The target was the bacterial molybdopterin synthase catalytic subunit.

Target sequence: MLHAKIIDIEKNKIKTSEAEAFIKSSTYGASIIFTGNVRNINENKEVIGIAYDSHDELVLKSFEEIYKETTEKLKIIDKAVFIEHIKGYVGLGETSIIIAVACKHRDEAYVLSRYIIEEIKKRSPIWKKEHYKNDESEWLKGNPIKK

Starting minibinder: QSERERLRRELQRIFEEARAKARRLGLLSDELEQALENFMRKLMSEHGESIEEKVEKFRNYAKLFISLLEERRRAAQ

The predicted pose of the binder on its target:
Amino acid sequence: MLHAKIIDIEKNKIKTSEAEAFIKSSTYGASIIFTGNVRNINENKEVIGIAYDSHDELVLKSFEEIYKETTEKLKIIDKAVFIEHIKGYVGLGETSIIIAVACKHRDEAYVLSRYIIEEIKKRSPIWKKEHYKNDESEWLKGNPIKK
Amino acid sequence: QSERERLRRELQRIFEEARAKARRLGLLSDELEQALENFMRKLMSEHGESIEEKVEKFRNYAKLFISLLEERRRAAQ
Repeated sequence: MLHAKIIDIEKNKIKTSEAEAFIKSSTYGASIIFTGNVRNINENKEVIGIAYDSHDELVLKSFEEIYKETTEKLKIIDKAVFIEHIKGYVGLGETSIIIAVACKHRDEAYVLSRYIIEEIKKRSPIWKKEHYKNDESEWLKGNPIKK
Repeated sequence: QSERERLRRELQRIFEEARAKARRLGLLSDELEQALENFMRKLMSEHGESIEEKVEKFRNYAKLFISLLEERRRAAQ
């Protein structure tokens, strides 16, 4: 059972309670909720936010392909998977991705959670631009002509 | 500068490979070419990822897009 969605930050946000409700079942003995959040430091620069963009249809296709692989390659049949990723500007400490999984036993849940995040990072066509405090972002006004 | 030039070369090579594959499959279109050009441009401006990560992303993007076009053609039959 898969839920997969791209969330336009201008219209909505990731809600952990929706992920919890989706993966809840008496048939599942283990669940894991992963959130990716914007950190304040990257490469010795102070991050103030990240702008995410994506090819929505292809991202959702990649989520579906990864989900099918968890059945076909990992042999994990009875499961629920909830995946949402933000599109737009995500501020410091805010959540950009949620991956919630539930299945029968804890070993499968860890395998499932790890596989999905690693494959999304490798394969899903999501683009990001980090915004730094007092950096090249003051330099640009879309095109570099403003300085 | 040499890293940016290396990235551009690697992404361009993948772009040409994807066009050739799409042509062989009869799926080459302005939509595909425009999408590949747009994503290549976005990866060239992306911060916080290595050249290797960007190249892998672009390769997977091209594969996904061609797969989507194949699905659409099958659905239209």

All structures and binding effects described here were computed, and none was measured.

## Candidate 1

Mutating Phe39 to Leu, in the binder's second helix, increased predicted affinity. The phenylalanine had rested against target Pro125, whereas the leucine met target Trp127. Elsewhere, binder Ser67 gained a hydrogen bond to target Glu65, and binder Lys57 lost one to the target backbone. The smaller, still hydrophobic side chain may have let the helices settle differently. This candidate became the template, the design on which further mutations were made.

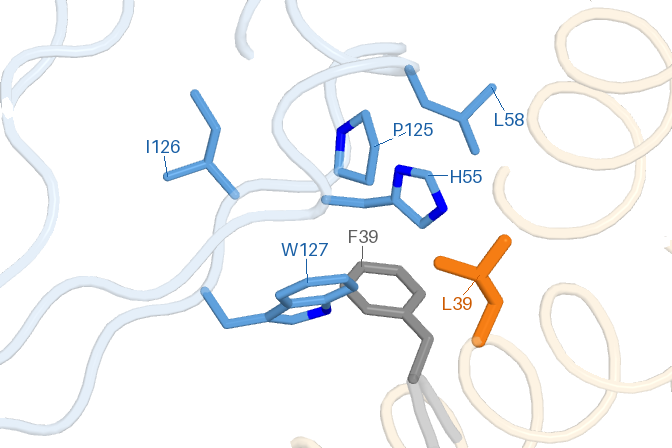
Phe39 to Leu, with the old side chain in gray, the new one in orange and target residues, including Pro125 and Trp127, in blue. Each close-up shows one of several predicted models, with close polar atoms joined by dashes; the text goes by what most predictions agree on, which may be fewer bonds.

## Candidate 2

Together, Glu46 to Tyr and Glu71 to Gln left predicted affinity about the same. In the binder's loop, tyrosine lay against target Trp127 as glutamate had. In the third helix, glutamine replaced a salt bridge to target Lys61 with a hydrogen bond, but also removed a negative charge near target Glu64. Those effects may have offset each other, and the template was kept.

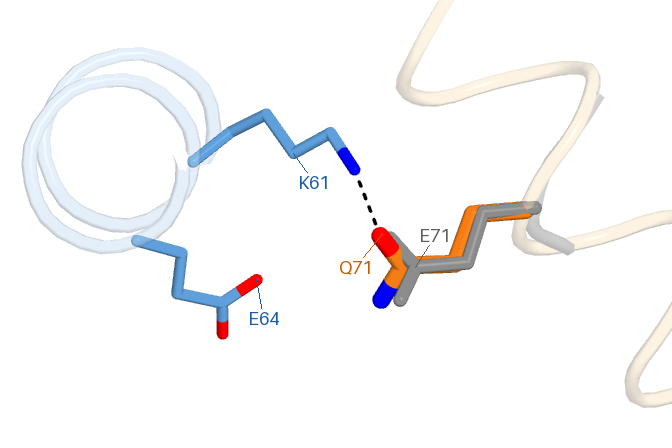
Glu71 to Gln beside target Lys61 and Glu64.

## Candidate 3

The calculation strongly disfavored Lys57 to Arg combined with Leu68 to Lys, both in the third helix. Binder Lys57 had only grazed target Lys121 and Lys122, while Leu68 had nestled against target Glu57, Leu58 and Lys61. The candidate could not be placed reliably on the target. Adding charge to a hydrophobic contact was a plausible cause, but this pair alone could not assign the blame.

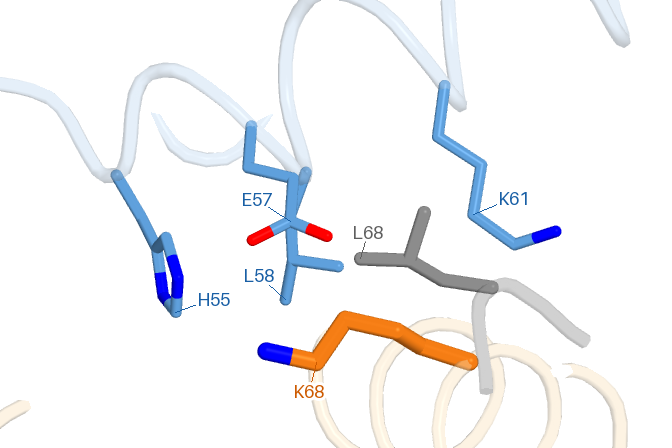
Leu68 to Lys with target Glu57, Leu58 and Lys61.

## Candidate 4

With Lys57 to Ile, the binder was predicted to bind more weakly. Isoleucine reached target Trp127, in place of the lysine's faint contacts. Binder Glu49 also engaged target Trp127 and Lys128, but binder Glu46 left the tryptophan and Ser67 lost its bond to target Glu65. The new contacts apparently did not repay what they displaced.

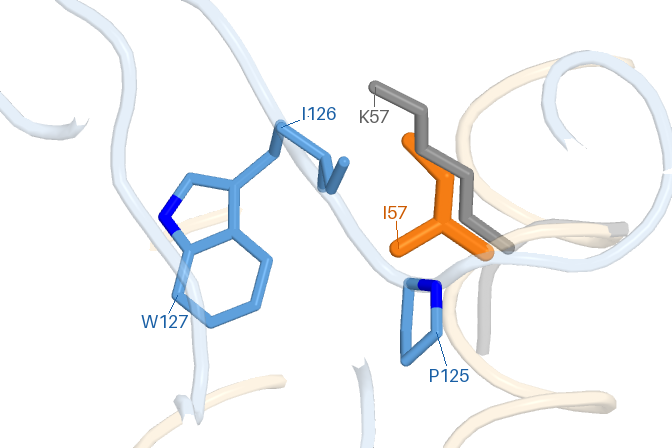
Lys57 to Ile near target Pro125, Ile126 and Trp127, with the old binder laid onto the new pose.

## Candidate 5

Predicted affinity decreased with Glu71 to Arg. The glutamate had paired with target Lys61 while sitting near the like charge of target Glu64. Arginine reversed this, bridging to Glu64 and bringing positive charge close to Lys61. Binder Leu64 also lost contact with target Leu58. Of the two possible salt bridges, the one to lysine seemed to suit this interface better.

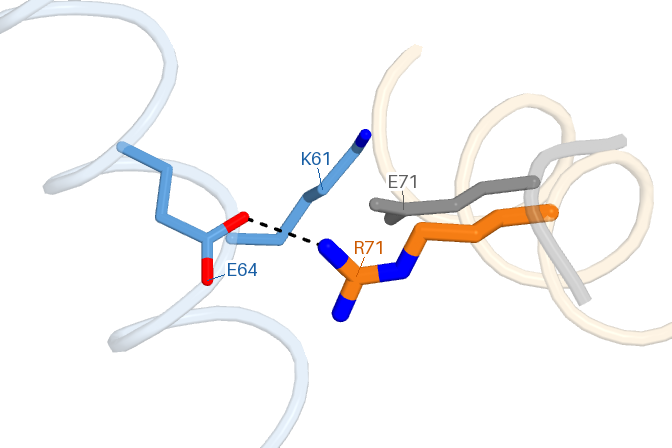
Glu71 to Arg beside target Lys61 and Glu64.

## Candidate 6

Leu64 to His, in the third helix, was disfavored by the calculation. The leucine had touched target Leu58, Lys61, Ser62 and Glu65. Histidine kept the Ser62 and Glu65 contacts and formed a hydrogen bond to target Arg123, while binder Lys63 came near that same positive residue. The new bond was probably a poor exchange for the leucine's nonpolar fit.

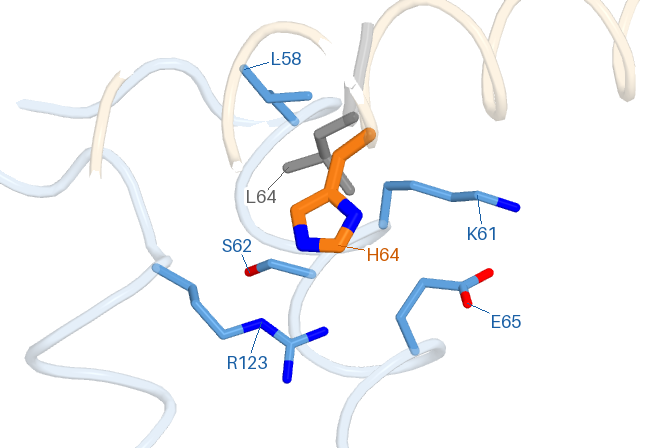
Leu64 to His among target Leu58, Lys61, Ser62, Glu65 and Arg123.

## Candidate 7

Leu64 to Tyr caused a large decrease in predicted affinity. Tyrosine retained the leucine's contacts with target Lys61, Ser62 and Glu65 and added a hydrogen bond to target Arg123. Like histidine, however, it lost target Leu58, suggesting that a rigid ring with a polar group fitted this site less well than an aliphatic chain.

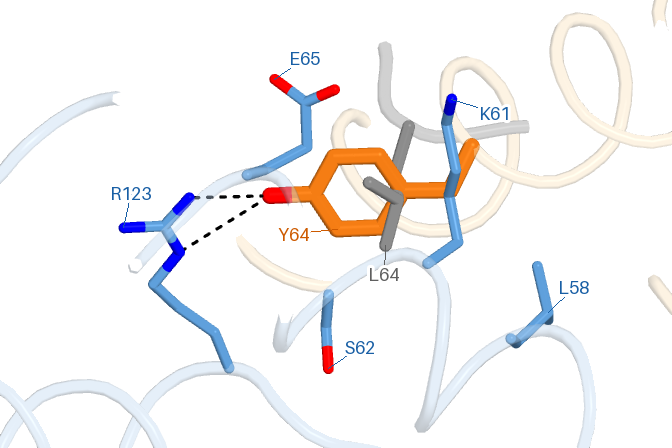
Leu64 to Tyr among target Leu58, Lys61, Ser62, Glu65 and Arg123.

## Candidate 8

The candidate carrying Leu39 to Val was predicted to bind more weakly. Valine still touched target Trp127, but the binder shifted: its Tyr61 gained target His55 and Leu58, while its Glu46 lost Trp127 and its Ser67 lost the bond to target Glu65. Valine may have been too short to support the template's arrangement, and its branching near the backbone generally suits helices less well.

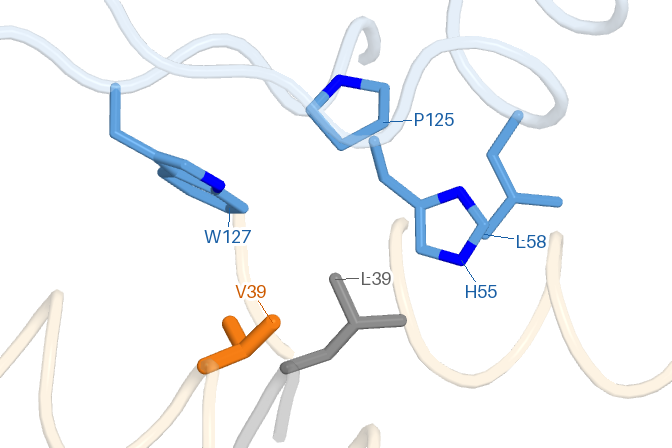
Leu39 to Val with target His55, Leu58, Pro125 and Trp127.

## Candidate 9

Pairing His47 to Arg with Phe65 to Asn lowered predicted affinity sharply. His47, in the binder's loop, had only brushed target Glu43, and Phe65, in the third helix, had leaned on target Leu58. No dependable bound arrangement emerged. Losing a hydrophobic partner for Leu58 seemed the likelier cause, although neither mutation was tested alone.

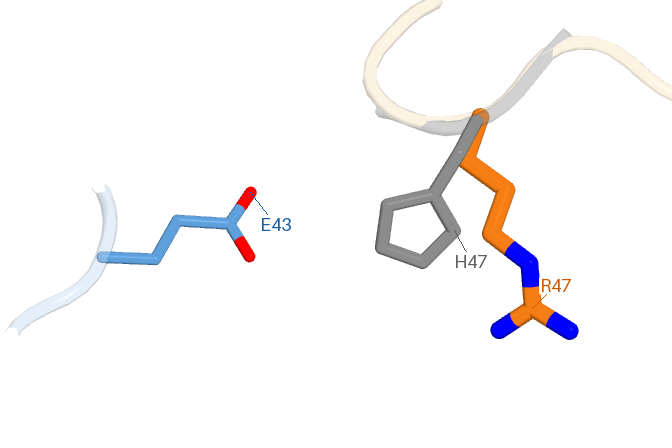
His47 to Arg near target Glu43, with the candidate laid onto the earlier design's pose.

## Candidate 10

On its own, Leu68 to Lys decreased predicted affinity. Lysine kept the leucine's contacts with target Glu57 and Leu58 but lost target Lys61. It formed a salt bridge to Glu57 as binder Arg72 lost its own, so the bridge was in effect transferred. The milder penalty than in candidate 3 suggested that Lys57 to Arg had contributed there.

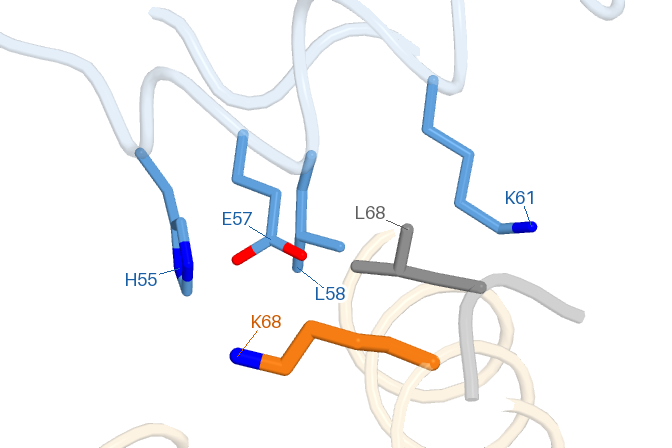
Leu68 to Lys with target His55, Glu57, Leu58 and Lys61.

## Candidate 11

Leu68 to Arg was heavily disfavored by the calculation. No trustworthy placement was found, leaving no new contacts to examine. Taken with the lysine result, this suggested that a long, positive side chain was a poor replacement for leucine beside target Leu58 and Lys61, even with target Glu57 nearby.

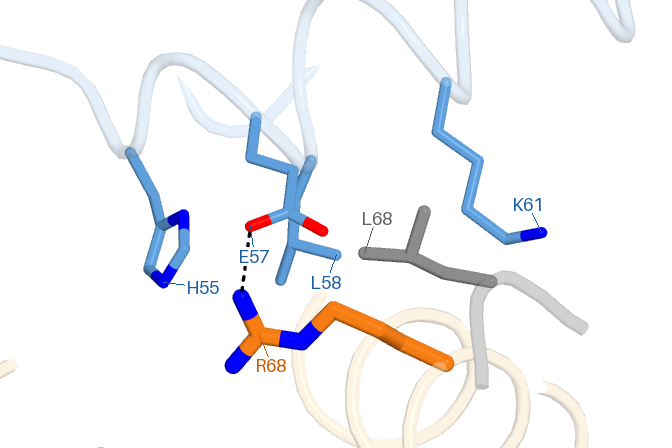
Leu68 to Arg with target His55, Glu57, Leu58 and Lys61.

## Candidate 12

After Glu46 to Gln, the binder was predicted to bind more tightly. Both side chains lay against target Trp127, so the contacts did not explain the gain. A neutral amide may simply have been easier than a charged carboxylate to shield from water beside the ring. This candidate became the template, carrying Leu39 and Gln46.

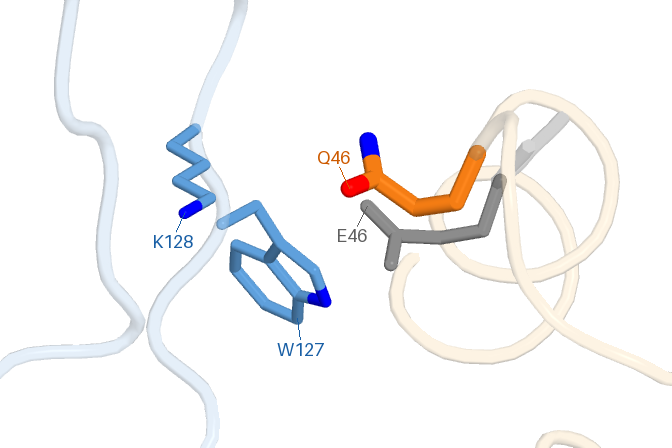
Glu46 to Gln beside target Trp127 and Lys128.

## Candidate 13

Predicted affinity fell steeply when Tyr61 to Phe was combined with Glu71 to Asp. In the binder's third helix, the tyrosine had touched target Pro125 and Trp127; phenylalanine kept Pro125 but exchanged Trp127 for target His55 and Leu58. The shorter aspartate preserved the salt bridge to target Lys61. Leaving the tryptophan may have been costly, but the effects of these two conservative mutations could not be separated.

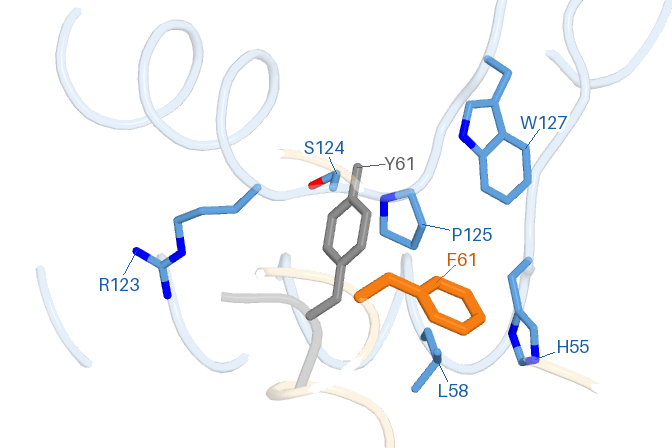
Tyr61 to Phe with target His55, Leu58, Pro125 and Trp127.

## Candidate 14

The calculation favored Ala35 to Leu together with Phe65 to Ile. In the second helix, alanine had made no lasting contact, whereas leucine reached target His55, which binder Leu39 had been touching in the template and now released. Isoleucine kept the phenylalanine's contact with target Leu58. Either the added reach or a better nonpolar fit could have helped, and both mutations entered the template.

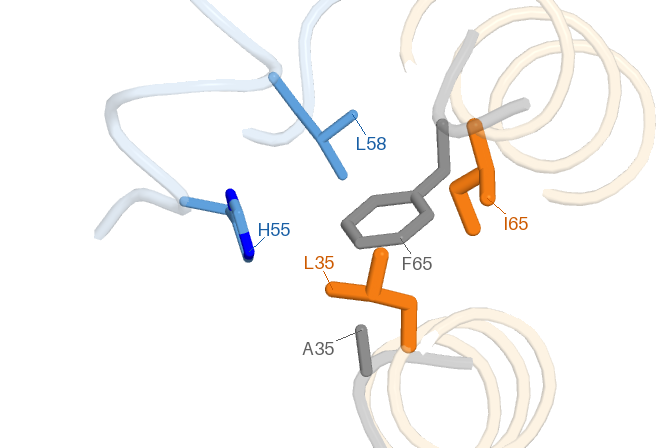
Phe65 to Ile and Ala35 to Leu with target His55 and Leu58.

## Candidate 15

Leu43 to Thr, in the second helix, raised predicted affinity. Neither residue touched the target consistently, so the contacts offered no explanation, though an indirect effect on the neighboring binder loop was possible. Thr43 was carried into the template.

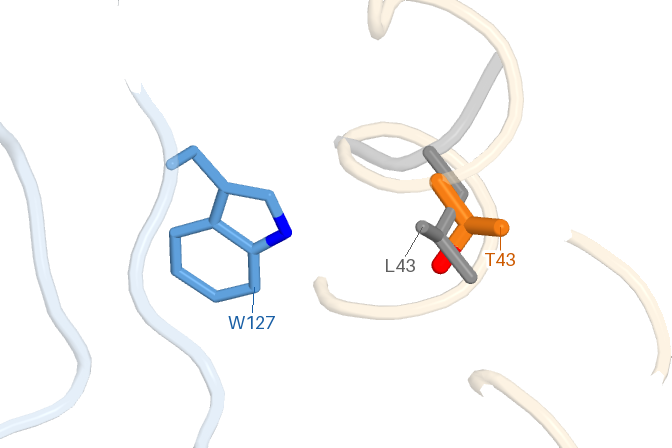
Leu43 to Thr with target Trp127.

## Candidate 16

With Leu64 to Gln, the binder was predicted to bind far more weakly. In this template, leucine had fitted among target Leu58, Lys61, Ser62 and Pro125. Glutamine offered only a hydrogen bond to the backbone of target Arg123, and binder Tyr61 and Ser67 lost their hydrogen bonds to the target. Again, a polar contact seemed unable to replace the leucine's packing.

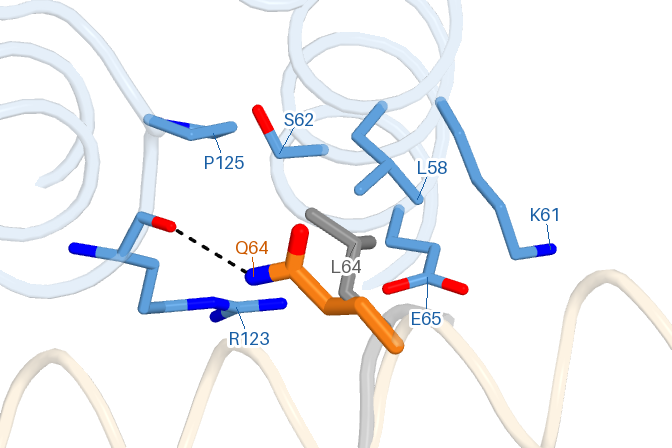
Leu64 to Gln among target Leu58, Lys61, Ser62, Arg123 and Pro125.

## The resulting design

The best design was candidate 15: QSERERLRRELQRIFEEARAKARRLGLLSDELEQLLENLMRKTMSQHGESIEEKVEKFRNYAKLIISLLEERRRAAQ

It carried Ala35 to Leu, Phe39 to Leu, Leu43 to Thr, Glu46 to Gln and Phe65 to Ile. It was predicted to bind far more tightly than the starting design, and its interface was modelled with confidence.

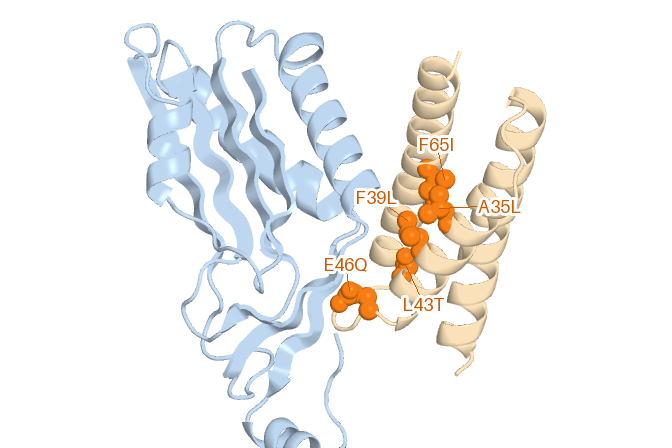
The whole final complex, with the target in pale blue, the binder in pale orange and side chains that differ from the start as orange spheres.

The predictions favored a hydrophobic face on the binder's third helix, with Leu64, Ile65 and Leu68 gathered around target Leu58. The evidence was clearest at positions 64 and 68, where every replacement for leucine was disfavored. Polar contacts bordered this face: binder Ser67, Glu71 and Arg72 met target Glu65, Lys61 and Glu57, respectively, and binder Asn60 bonded to the backbone of target Lys122.

Around target Trp127, the calculation preferred leucine to phenylalanine or valine at binder position 39, and glutamine to glutamate at 46. Binder Tyr61 and Lys42 completed that patch, with Lys42 also bridging to target Asp53. Binder Leu35, against target His55, was supported only in combination with Ile65, and Thr43 was favored without a steady contact.

The predictions argued against positive charge at binder positions 68 and 71, polar side chains at 64 and isoleucine at 57. Asparagine at 65, phenylalanine at 61 and aspartate at 71 were suspect, though tested only in pairs. Above all, a new hydrogen bond or salt bridge did not make up for the predicted cost of giving up Leu64 or Leu68.